# Tuning a nanobody against a PadR family regulator

The target is a PadR family transcriptional regulator from the gut bacterium Faecalibacterium prausnitzii. The modelled binding site is mostly helical, with aromatic, aliphatic and polar side chains close together.

Target sequence: MGVSENLKRGVTEIVLLALLSQQDMYGYEMAQAMRERSHEKFTLLETSMYPTLYRLQDNGYISAREELVGKRRKRTYYHLEPAGRAYFQKIFAEYMTVQQGVQEILTSCQEEVTDIEP

Starting nanobody: QVKLEESGGGLVQAGGSLRLSCAASGSISSVLAYGWFRQAPGKEREFVADILVAIDLTYYADSVKGRFTIYRDNYKNTVYLQMNSLKPEDTAVYYCNALDITTLQNYWGQGTQVTVSS

Modelled complex:
């Protein structure tokens, strides 16, 4: 778990909703996309995603359907709803605001900022 | 404040194509997303498509997915809606929309009429 897991937990909704903006996906597919598109920097176990997916579904932000794969296996595909897109815009705006604020604080701490002549 | 000006509407036969344009001006540096909505006579305004400015992530209503494409020209501050395989039920006034990142307020254009004849 550690610190990196806590940071990932804070942005997991953003990543899942962004992926579903492009196409319907099932859990394994989303986990693979995270790993591949982040070049291994953002990885989550499939089982770690389900509490978030359930909450998003409960709120009407995503929907689920079952599809048969081959003759015996079922997969749950998730679909982004318009309400979920609106929610995604909101949390993405909040993320951008926080990211910018953190960057401004870190920039203010550069030696160049503290290297002030009288 | 953001000012939006739509153009490119018109009359087209079913199966045809049109490209709508939305020129944005004013305080556009704070725009999170641009979108297109439409309103047919006697109906409520409905979502068509949007695009997030920072990452060009698109999202489409199910009724237009695969037929319509939203994209931007950052240099011209213009948002486009390419509409292919048009149907009579696409007949509506199309409105450009901008969502401000800081206030989450919406700005609207005046609208451009699209009429699809059978």
């Amino acid at each position: 778990m550690g610190v990196s897991e806590n940071l990932k937990r804070g942005v997991t909704e953003i990543v899942l909703l962004a992926l579903l903006s492009q196409q319907d996906m099932y859990g394994y597919e989303m986990a693979q996309a995270m790993r591949e598109r982040s070049h291994e920097k953002f990885t989550l176990l499939e089982t770690s995603m389900y509490p978030t997916l359930y909450r998003l579904q409960d709120n009407g932000y995503i929907s689920a359907r079952e599809e048969l794969v081959g003759k015996r296996r079922k997969r749950t595909y998730y679909h982004l709803e318009p309400a979920g897109r609106a929610y995604f815009q909101k949390i993405f705006a909040e993320y951008m605001t926080v990211q910018q604020g953190v960057q401004e604080i870190l920039t203010s701490c550069q030696e160049e900022v503290t290297d002030i002549e009288p | 404040q953001v000012k939006l000006e739509e153009s490119g509407g018109g009359l087209v036969q079913a199966g045809g194509s049109l490209r709508l344009s939305c020129a944005a001006s004013g305080s556009i540096s704070s725009v999170l997303a641009y979108g297109w909505f439409r309103q047919a006579p006697g109906k409520e305004r409905e979502f068509v498509a949007d695009i997030l400015v920072a990452i060009d992530l698109t999202y489409y209503a199910d009724s237009v997915k695969g037929r319509f494409t939203i994209y931007r020209d950052n240099y011209k501050n213009t948002v486009y809606l390419q509409m292919n395989s048009l149907k009579p039920e696409d007949t509506a006034v199309y409105y450009c929309n901008a969502l401000d990142i800081t206030t989450l307020q919406n700005y609207w254009g005046q609208g451009t009429q699209v009429t699809v004849s059978s």

Residues are numbered sequentially along each chain, not by an antibody scheme. Substituted residues always belong to the nanobody, and the partners they contact belong to the target. Each mutant is built from and compared with the current lead, initially the starting nanobody. All structures and outcomes here are computed predictions, untested by experiment.

## 1. I55M and L104R

Ile55 in CDR2 rests on the target's Phe92, while Leu104 in CDR3 grazes Lys90 and Ala93. The mutant ranks far worse and cannot be placed reliably. Flexible methionine may fit poorly, or arginine may repel Lys90.

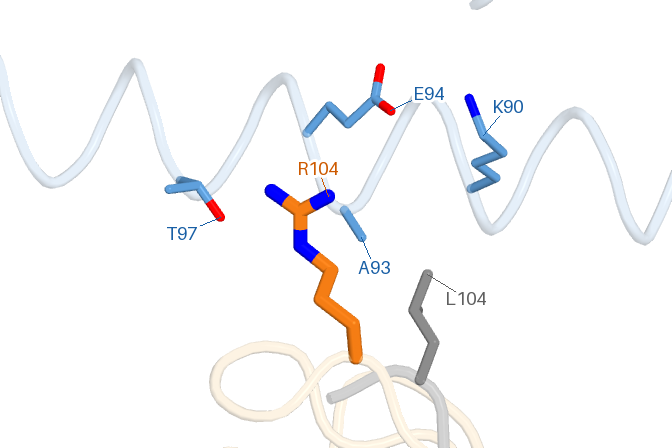
L104R near Lys90, Ala93, Glu94 and Thr97, with the old side chain gray, the new one orange and target residues blue. Here and below, any dashes link polar atoms that lie close in one sampled model; the description keeps to bonds found in a majority of the models.

## 2. L32R

Leu32 in CDR1 lies against the target's Gln89 and Phe92. Predicted affinity falls sharply, leaving no dependable binding geometry. A long, charged side chain probably suits this partly hydrophobic spot poorly.

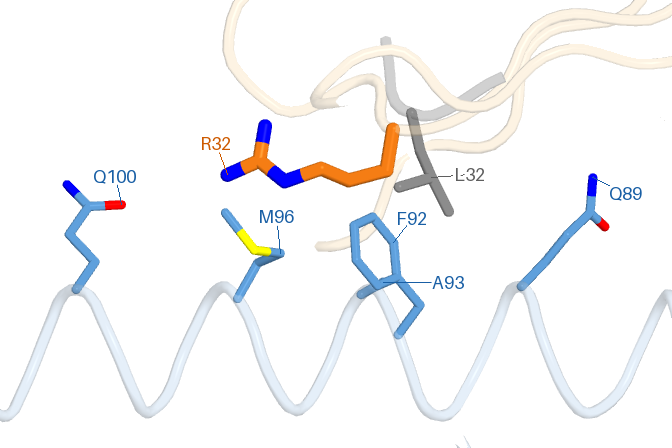
L32R beside target Gln89, Phe92, Ala93 and Met96.

## 3. I55W and L57S

Ile55 contacts Phe92. Leu57, also in CDR2, nestles among the target's Ala18, Ser21 and Phe88, with a backbone hydrogen bond to Arg85. This pair scores far below the current lead, and its placement is uncertain. Serine may leave a cavity, or tryptophan may crowd Phe92.

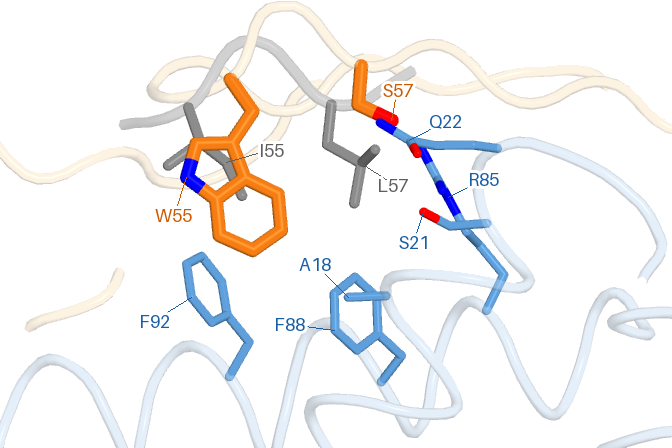
L57S and I55W with target Ala18, Ser21, Phe88 and Phe92.

## 4. L32Y and Y59K

Leu32 meets Gln89 and Phe92. Tyr59 in CDR2 hydrogen-bonds to the target's Leu80 backbone and lies against Leu80, Pro82 and Arg85. Predicted affinity is much lower, with no convincing complex. Lysine may be repelled by Arg85, although extra bulk at position 32 could also matter.

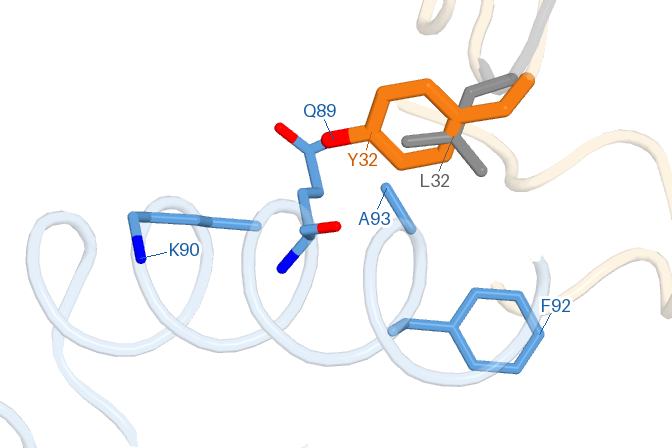
L32Y, overlaid on the earlier pose, near target Gln89, Lys90, Phe92 and Ala93.

## 5. L32V

Valine shortens Leu32, which reaches the target's Gln89 and Phe92. The mutant ranks worse, and its position is unresolved. The loss is milder than with arginine, suggesting that hydrophobicity helps but leucine's reach matters too.

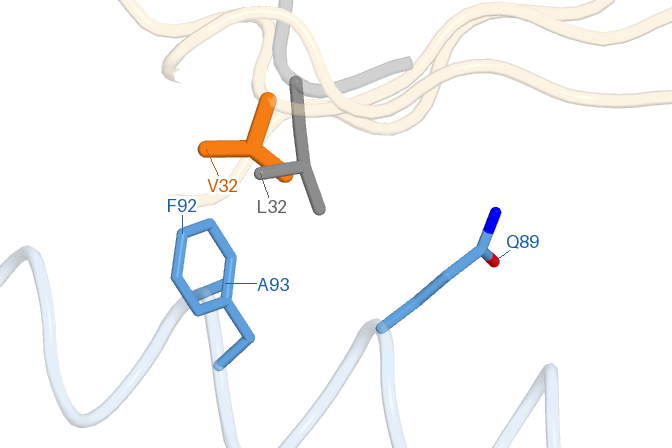
L32V beside target Gln89, Phe92 and Ala93.

## 6. L52I and L57F

Leu52 in CDR2 sits on the target's Phe88 and Phe92, and Leu57 on Ala18, Ser21 and Phe88. The combination scores below the current lead and yields no trustworthy contacts. Phenylalanine may be too bulky, but this mutant cannot separate the two effects.

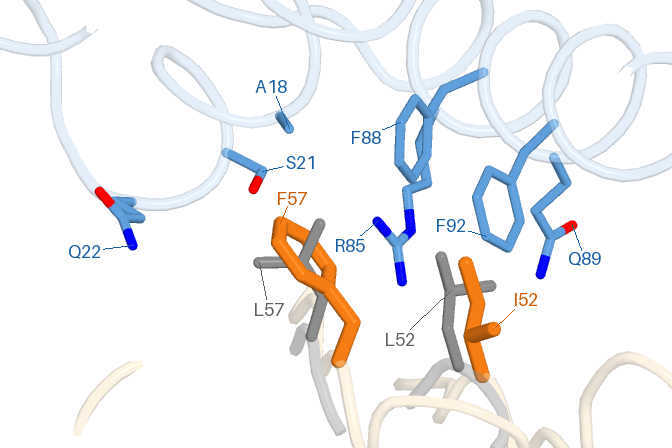
L57F and L52I with target Ala18, Ser21, Phe88 and Phe92.

## 7. L57I and Y59Q

Leu57 contacts Ala18, Ser21 and Phe88, while Tyr59 covers Leu80, Pro82 and Arg85. Predicted affinity falls steeply, and the binding mode becomes unclear. Glutamine lacks tyrosine's broad ring, and isoleucine branches closer to the backbone; either could spoil the fit.

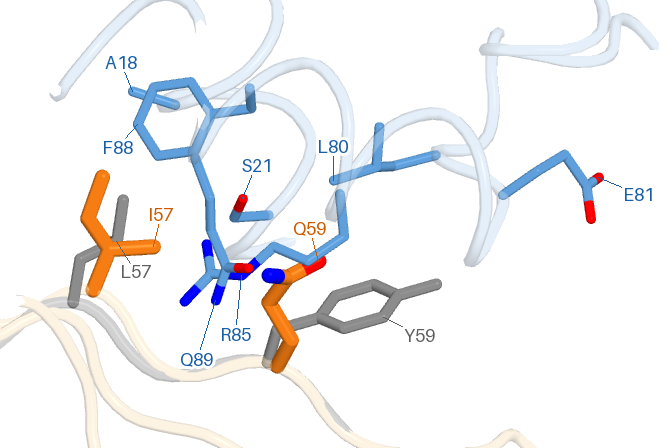
Y59Q and L57I, overlaid on the earlier pose, with target Ala18, Ser21, Leu80, Arg85 and Phe88.

## 8. I51V and L104V

Ile51 in CDR2 only brushes the target's Arg85, as Leu104 does Lys90 and Ala93. The mutant ranks about the same and is not kept. Val51 still skims Arg85, and Val104 has no persistent partner, so both positions appear peripheral.

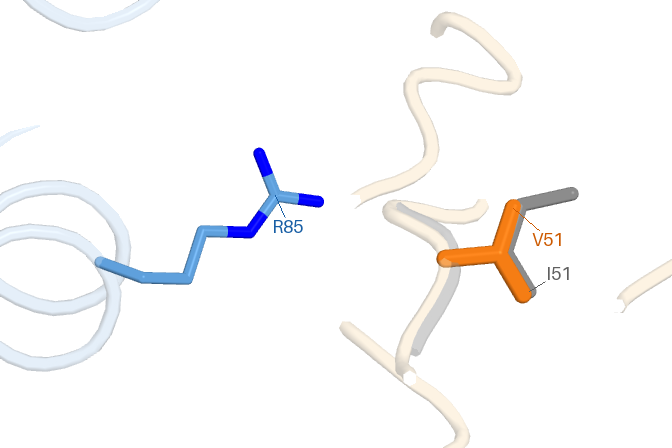
I51V near target Arg85.

## 9. L32E

Glutamate replaces Leu32 against the target's Gln89 and Phe92. The result scores far below the current lead, without a settled orientation. Both charges have now fared badly here, probably because partly burying either costs favorable interactions with water.

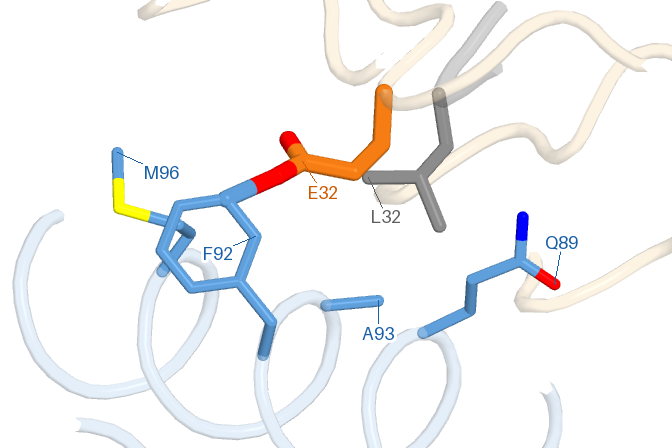
L32E beside target Gln89, Phe92, Ala93 and Met96.

## 10. D50E and L99Y

Asp50 in CDR2 forms a salt bridge with the target's Arg85 and a hydrogen bond to Gln89, which Leu99 in CDR3 also touches. Predicted affinity is far lower, and no reliable complex emerges. Glutamate keeps the charge but may overshoot its partners, or tyrosine may crowd Gln89.

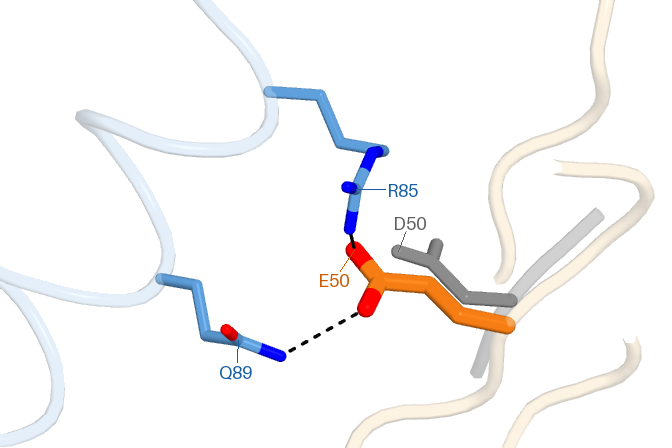
D50E with target Arg85 and Gln89.

## 11. D56N

Asp56 in CDR2 has no lasting contact with the target. The mutant ranks better and becomes the current lead. Asn56 has no steady partner either, so its contacts do not explain the gain.

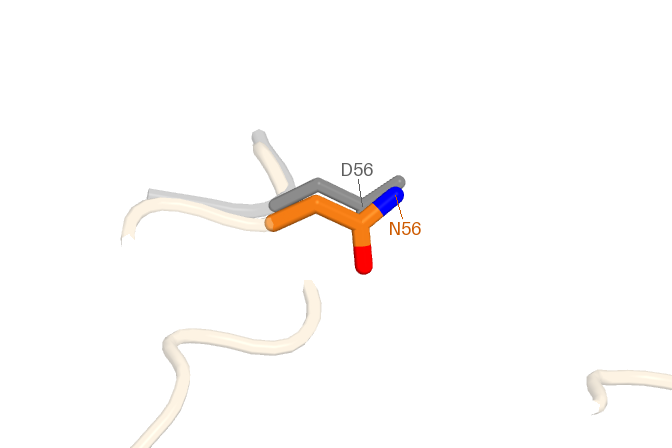
D56N, with no target residue close enough to draw.

## 12. L52H

Leu52 leans on the target's Phe88 and Phe92. With histidine, predicted affinity falls a long way and the arrangement is uncertain. A polar ring is probably a poor match for this greasy surface.

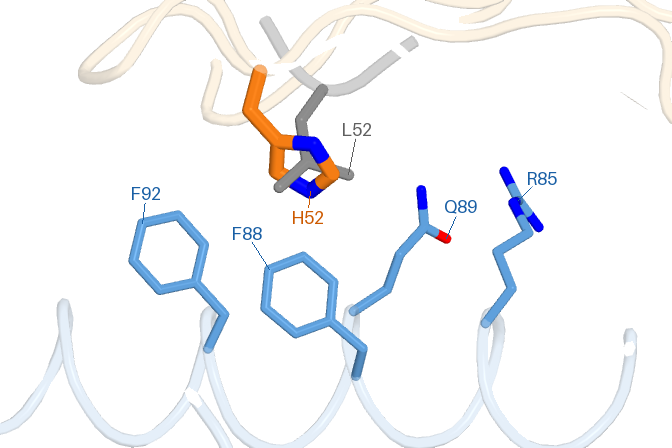
L52H among target Arg85, Phe88, Gln89 and Phe92.

## 13. D50H and L57S

Asp50 pairs with Arg85 and Gln89, and Leu57 now reaches Gln22 as well as Ala18, Ser21 and Phe88. The mutant ranks far worse and has no well-defined placement. Losing the salt bridge, the leucine's packing or both is the likely cause.

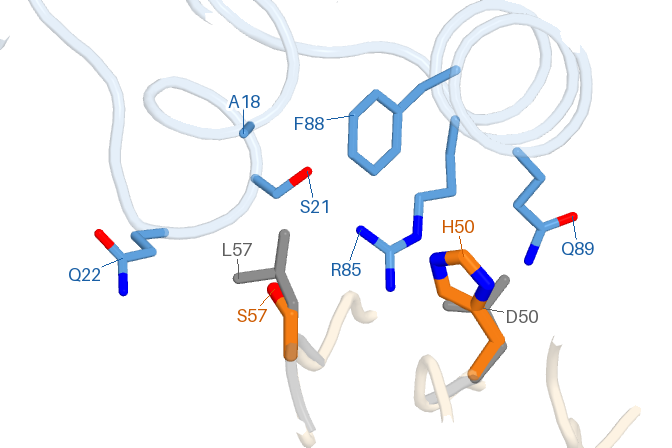
L57S and D50H, overlaid on the earlier pose, with target Ala18, Ser21, Arg85, Phe88 and Gln89.

## 14. Y59K and I101T

Tyr59 now hydrogen-bonds to the target backbone at Leu80 and Glu81, while Ile101 in CDR3 touches Ala93. This pair scores far below the current lead, and its contacts cannot be trusted. Every mutant lacking Tyr59 has suffered, which suggests the tyrosine matters, though none changes it alone.

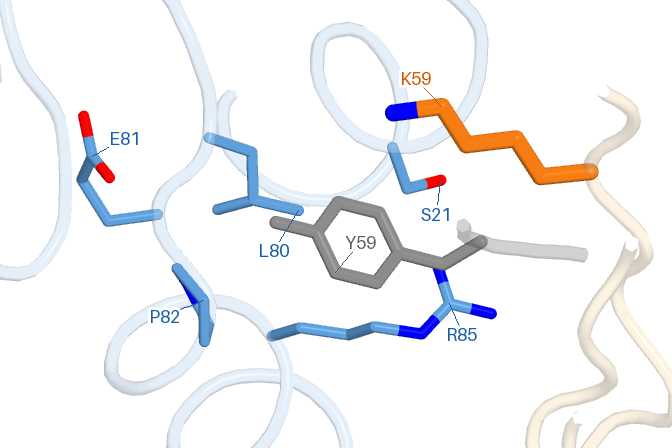
Y59K near target Leu80, Glu81, Pro82 and Arg85.

## 15. L52K

Lysine takes the place of Leu52 on the target's Phe88 and Phe92. Predicted affinity is much lower, with no clear docking position. As with histidine, polarity seems unwelcome, and the target's nearby Arg85 may add repulsion.

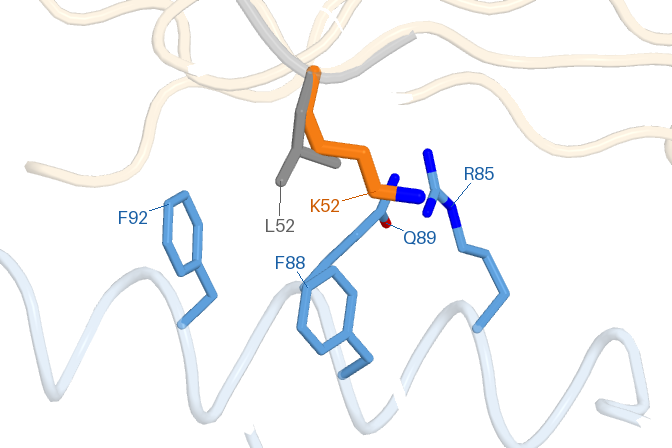
L52K, overlaid on the earlier pose, among target Arg85, Phe88, Gln89 and Phe92.

## 16. A33Y and L57E

Ala33 in CDR1 lightly contacts Gln89, and Leu57 sits among Ala18, Ser21, Gln22 and Phe88. The mutant ranks far worse, its geometry left in doubt. Burying glutamate is probably costly, and there may be no room for tyrosine.

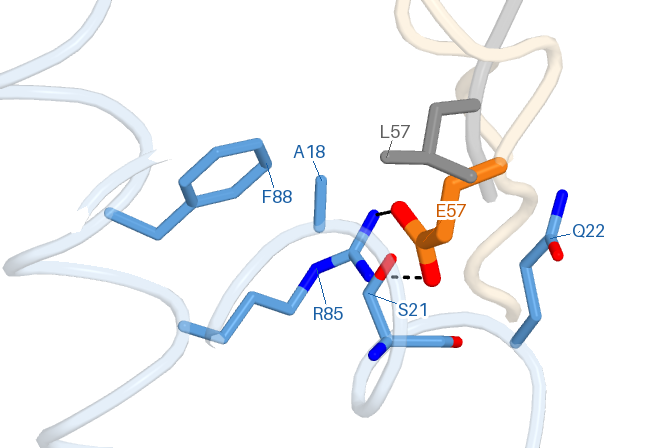
L57E with target Ala18, Ser21, Gln22 and Phe88.

## 17. L52I and L99K

Leu52 contacts the target's Phe88 and Phe92, and Leu99 contacts Gln89. Predicted affinity rises, so both substitutions join D56N in the current lead.

Ile52 keeps both aromatic partners and adds Arg85 and Gln89, while Lys99 still lies along Gln89. Elsewhere, the nanobody's Ile55 regains Phe92 and its Leu104 settles against Lys90. Isoleucine's branching may fit the helix more closely, and lysine can pack through its carbon chain while its charge stays in water. Neither can be credited alone. L52I also appears in mutant 6, which hints that L57F was the trouble there.

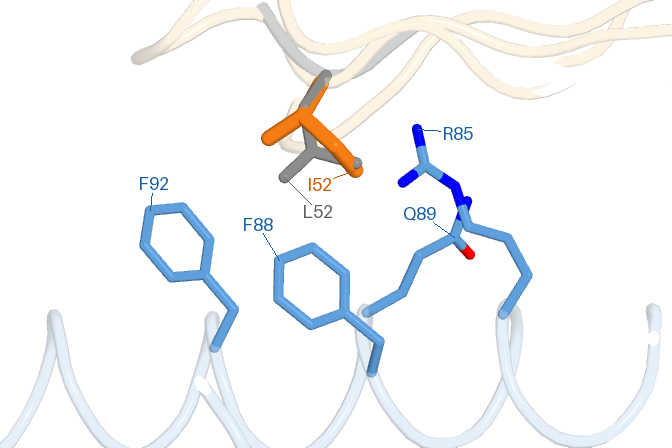
L52I among target Arg85, Phe88, Gln89 and Phe92.

## 18. I101V

Ile101 spans the target's Ala93 and Met96. The mutant scores about level with the current lead, which is retained. Val101 keeps only Ala93, so this position's contact with Met96 seems dispensable.

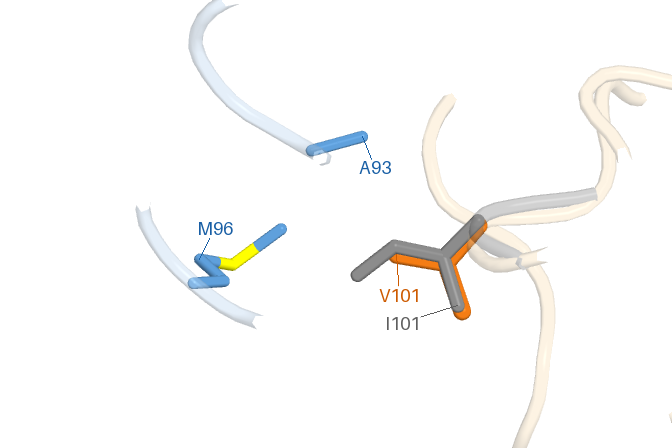
I101V beside target Ala93 and Met96.

## 19. D50Y and I52F

Asp50 bonds to Arg85 and Gln89, and Ile52 touches those two plus Phe88 and Phe92. The mutant ranks far worse and is set aside.

Tyr50 rests on Gln89 with no salt bridge, and Phe52 loses Arg85. The nanobody's Leu57 leaves Ala18, Ser21 and Gln22. Meanwhile its Phe47 meets Arg85, its Thr58 makes a backbone hydrogen bond to Gln22, and its Tyr59 hydrogen-bonds to Gln89. The added rings appear to shift the interface, and the new contacts apparently do not compensate.

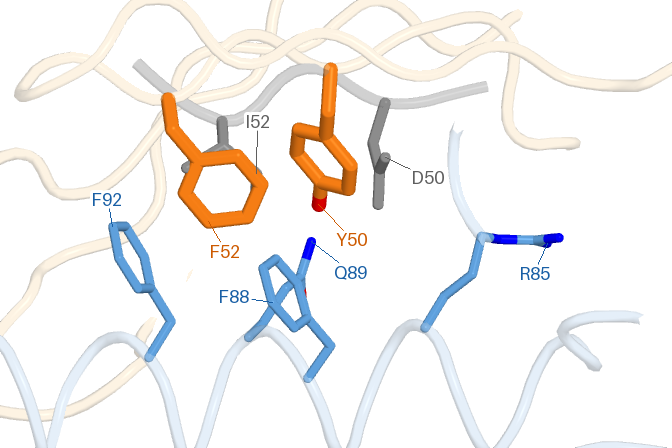
I52F and D50Y with target Arg85, Phe88, Gln89 and Phe92.

## The final design

The best design carries L52I, D56N and L99K. It ranks far better than the starting nanobody, and its interface is predicted with confidence.

Final sequence: QVKLEESGGGLVQAGGSLRLSCAASGSISSVLAYGWFRQAPGKEREFVADIIVAINLTYYADSVKGRFTIYRDNYKNTVYLQMNSLKPEDTAVYYCNAKDITTLQNYWGQGTQVTVSS

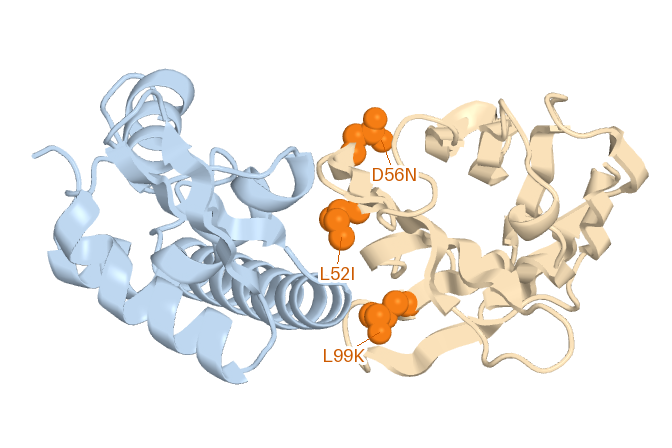
The final complex, with the target pale blue, the nanobody pale orange and the side chains changed by L52I, D56N and L99K as orange spheres.

## What this target wants

The predictions favor medium-sized aliphatic side chains along the target helix bearing Phe88 and Phe92: leucine at nanobody position 32, isoleucine or leucine at 52, and leucine at 57, which also reaches Ala18, Ser21 and Gln22. They favor keeping two polar anchors as well, Asp50 for the target's Arg85 and Gln89, and Tyr59 for its Leu80 backbone. The case for positions 50, 57 and 59 rests on contacts and paired substitutions only.

The edges look more forgiving. Valine is tolerated at nanobody positions 51, 101 and 104, asparagine is preferred to aspartate at 56, and lysine suits 99 in the company of Ile52. The predictions argue most directly against charge or a shorter side chain at 32, and against histidine or lysine at 52. Less directly, they discourage shrinking or charging position 57 and adding aromatic bulk to the center of the interface.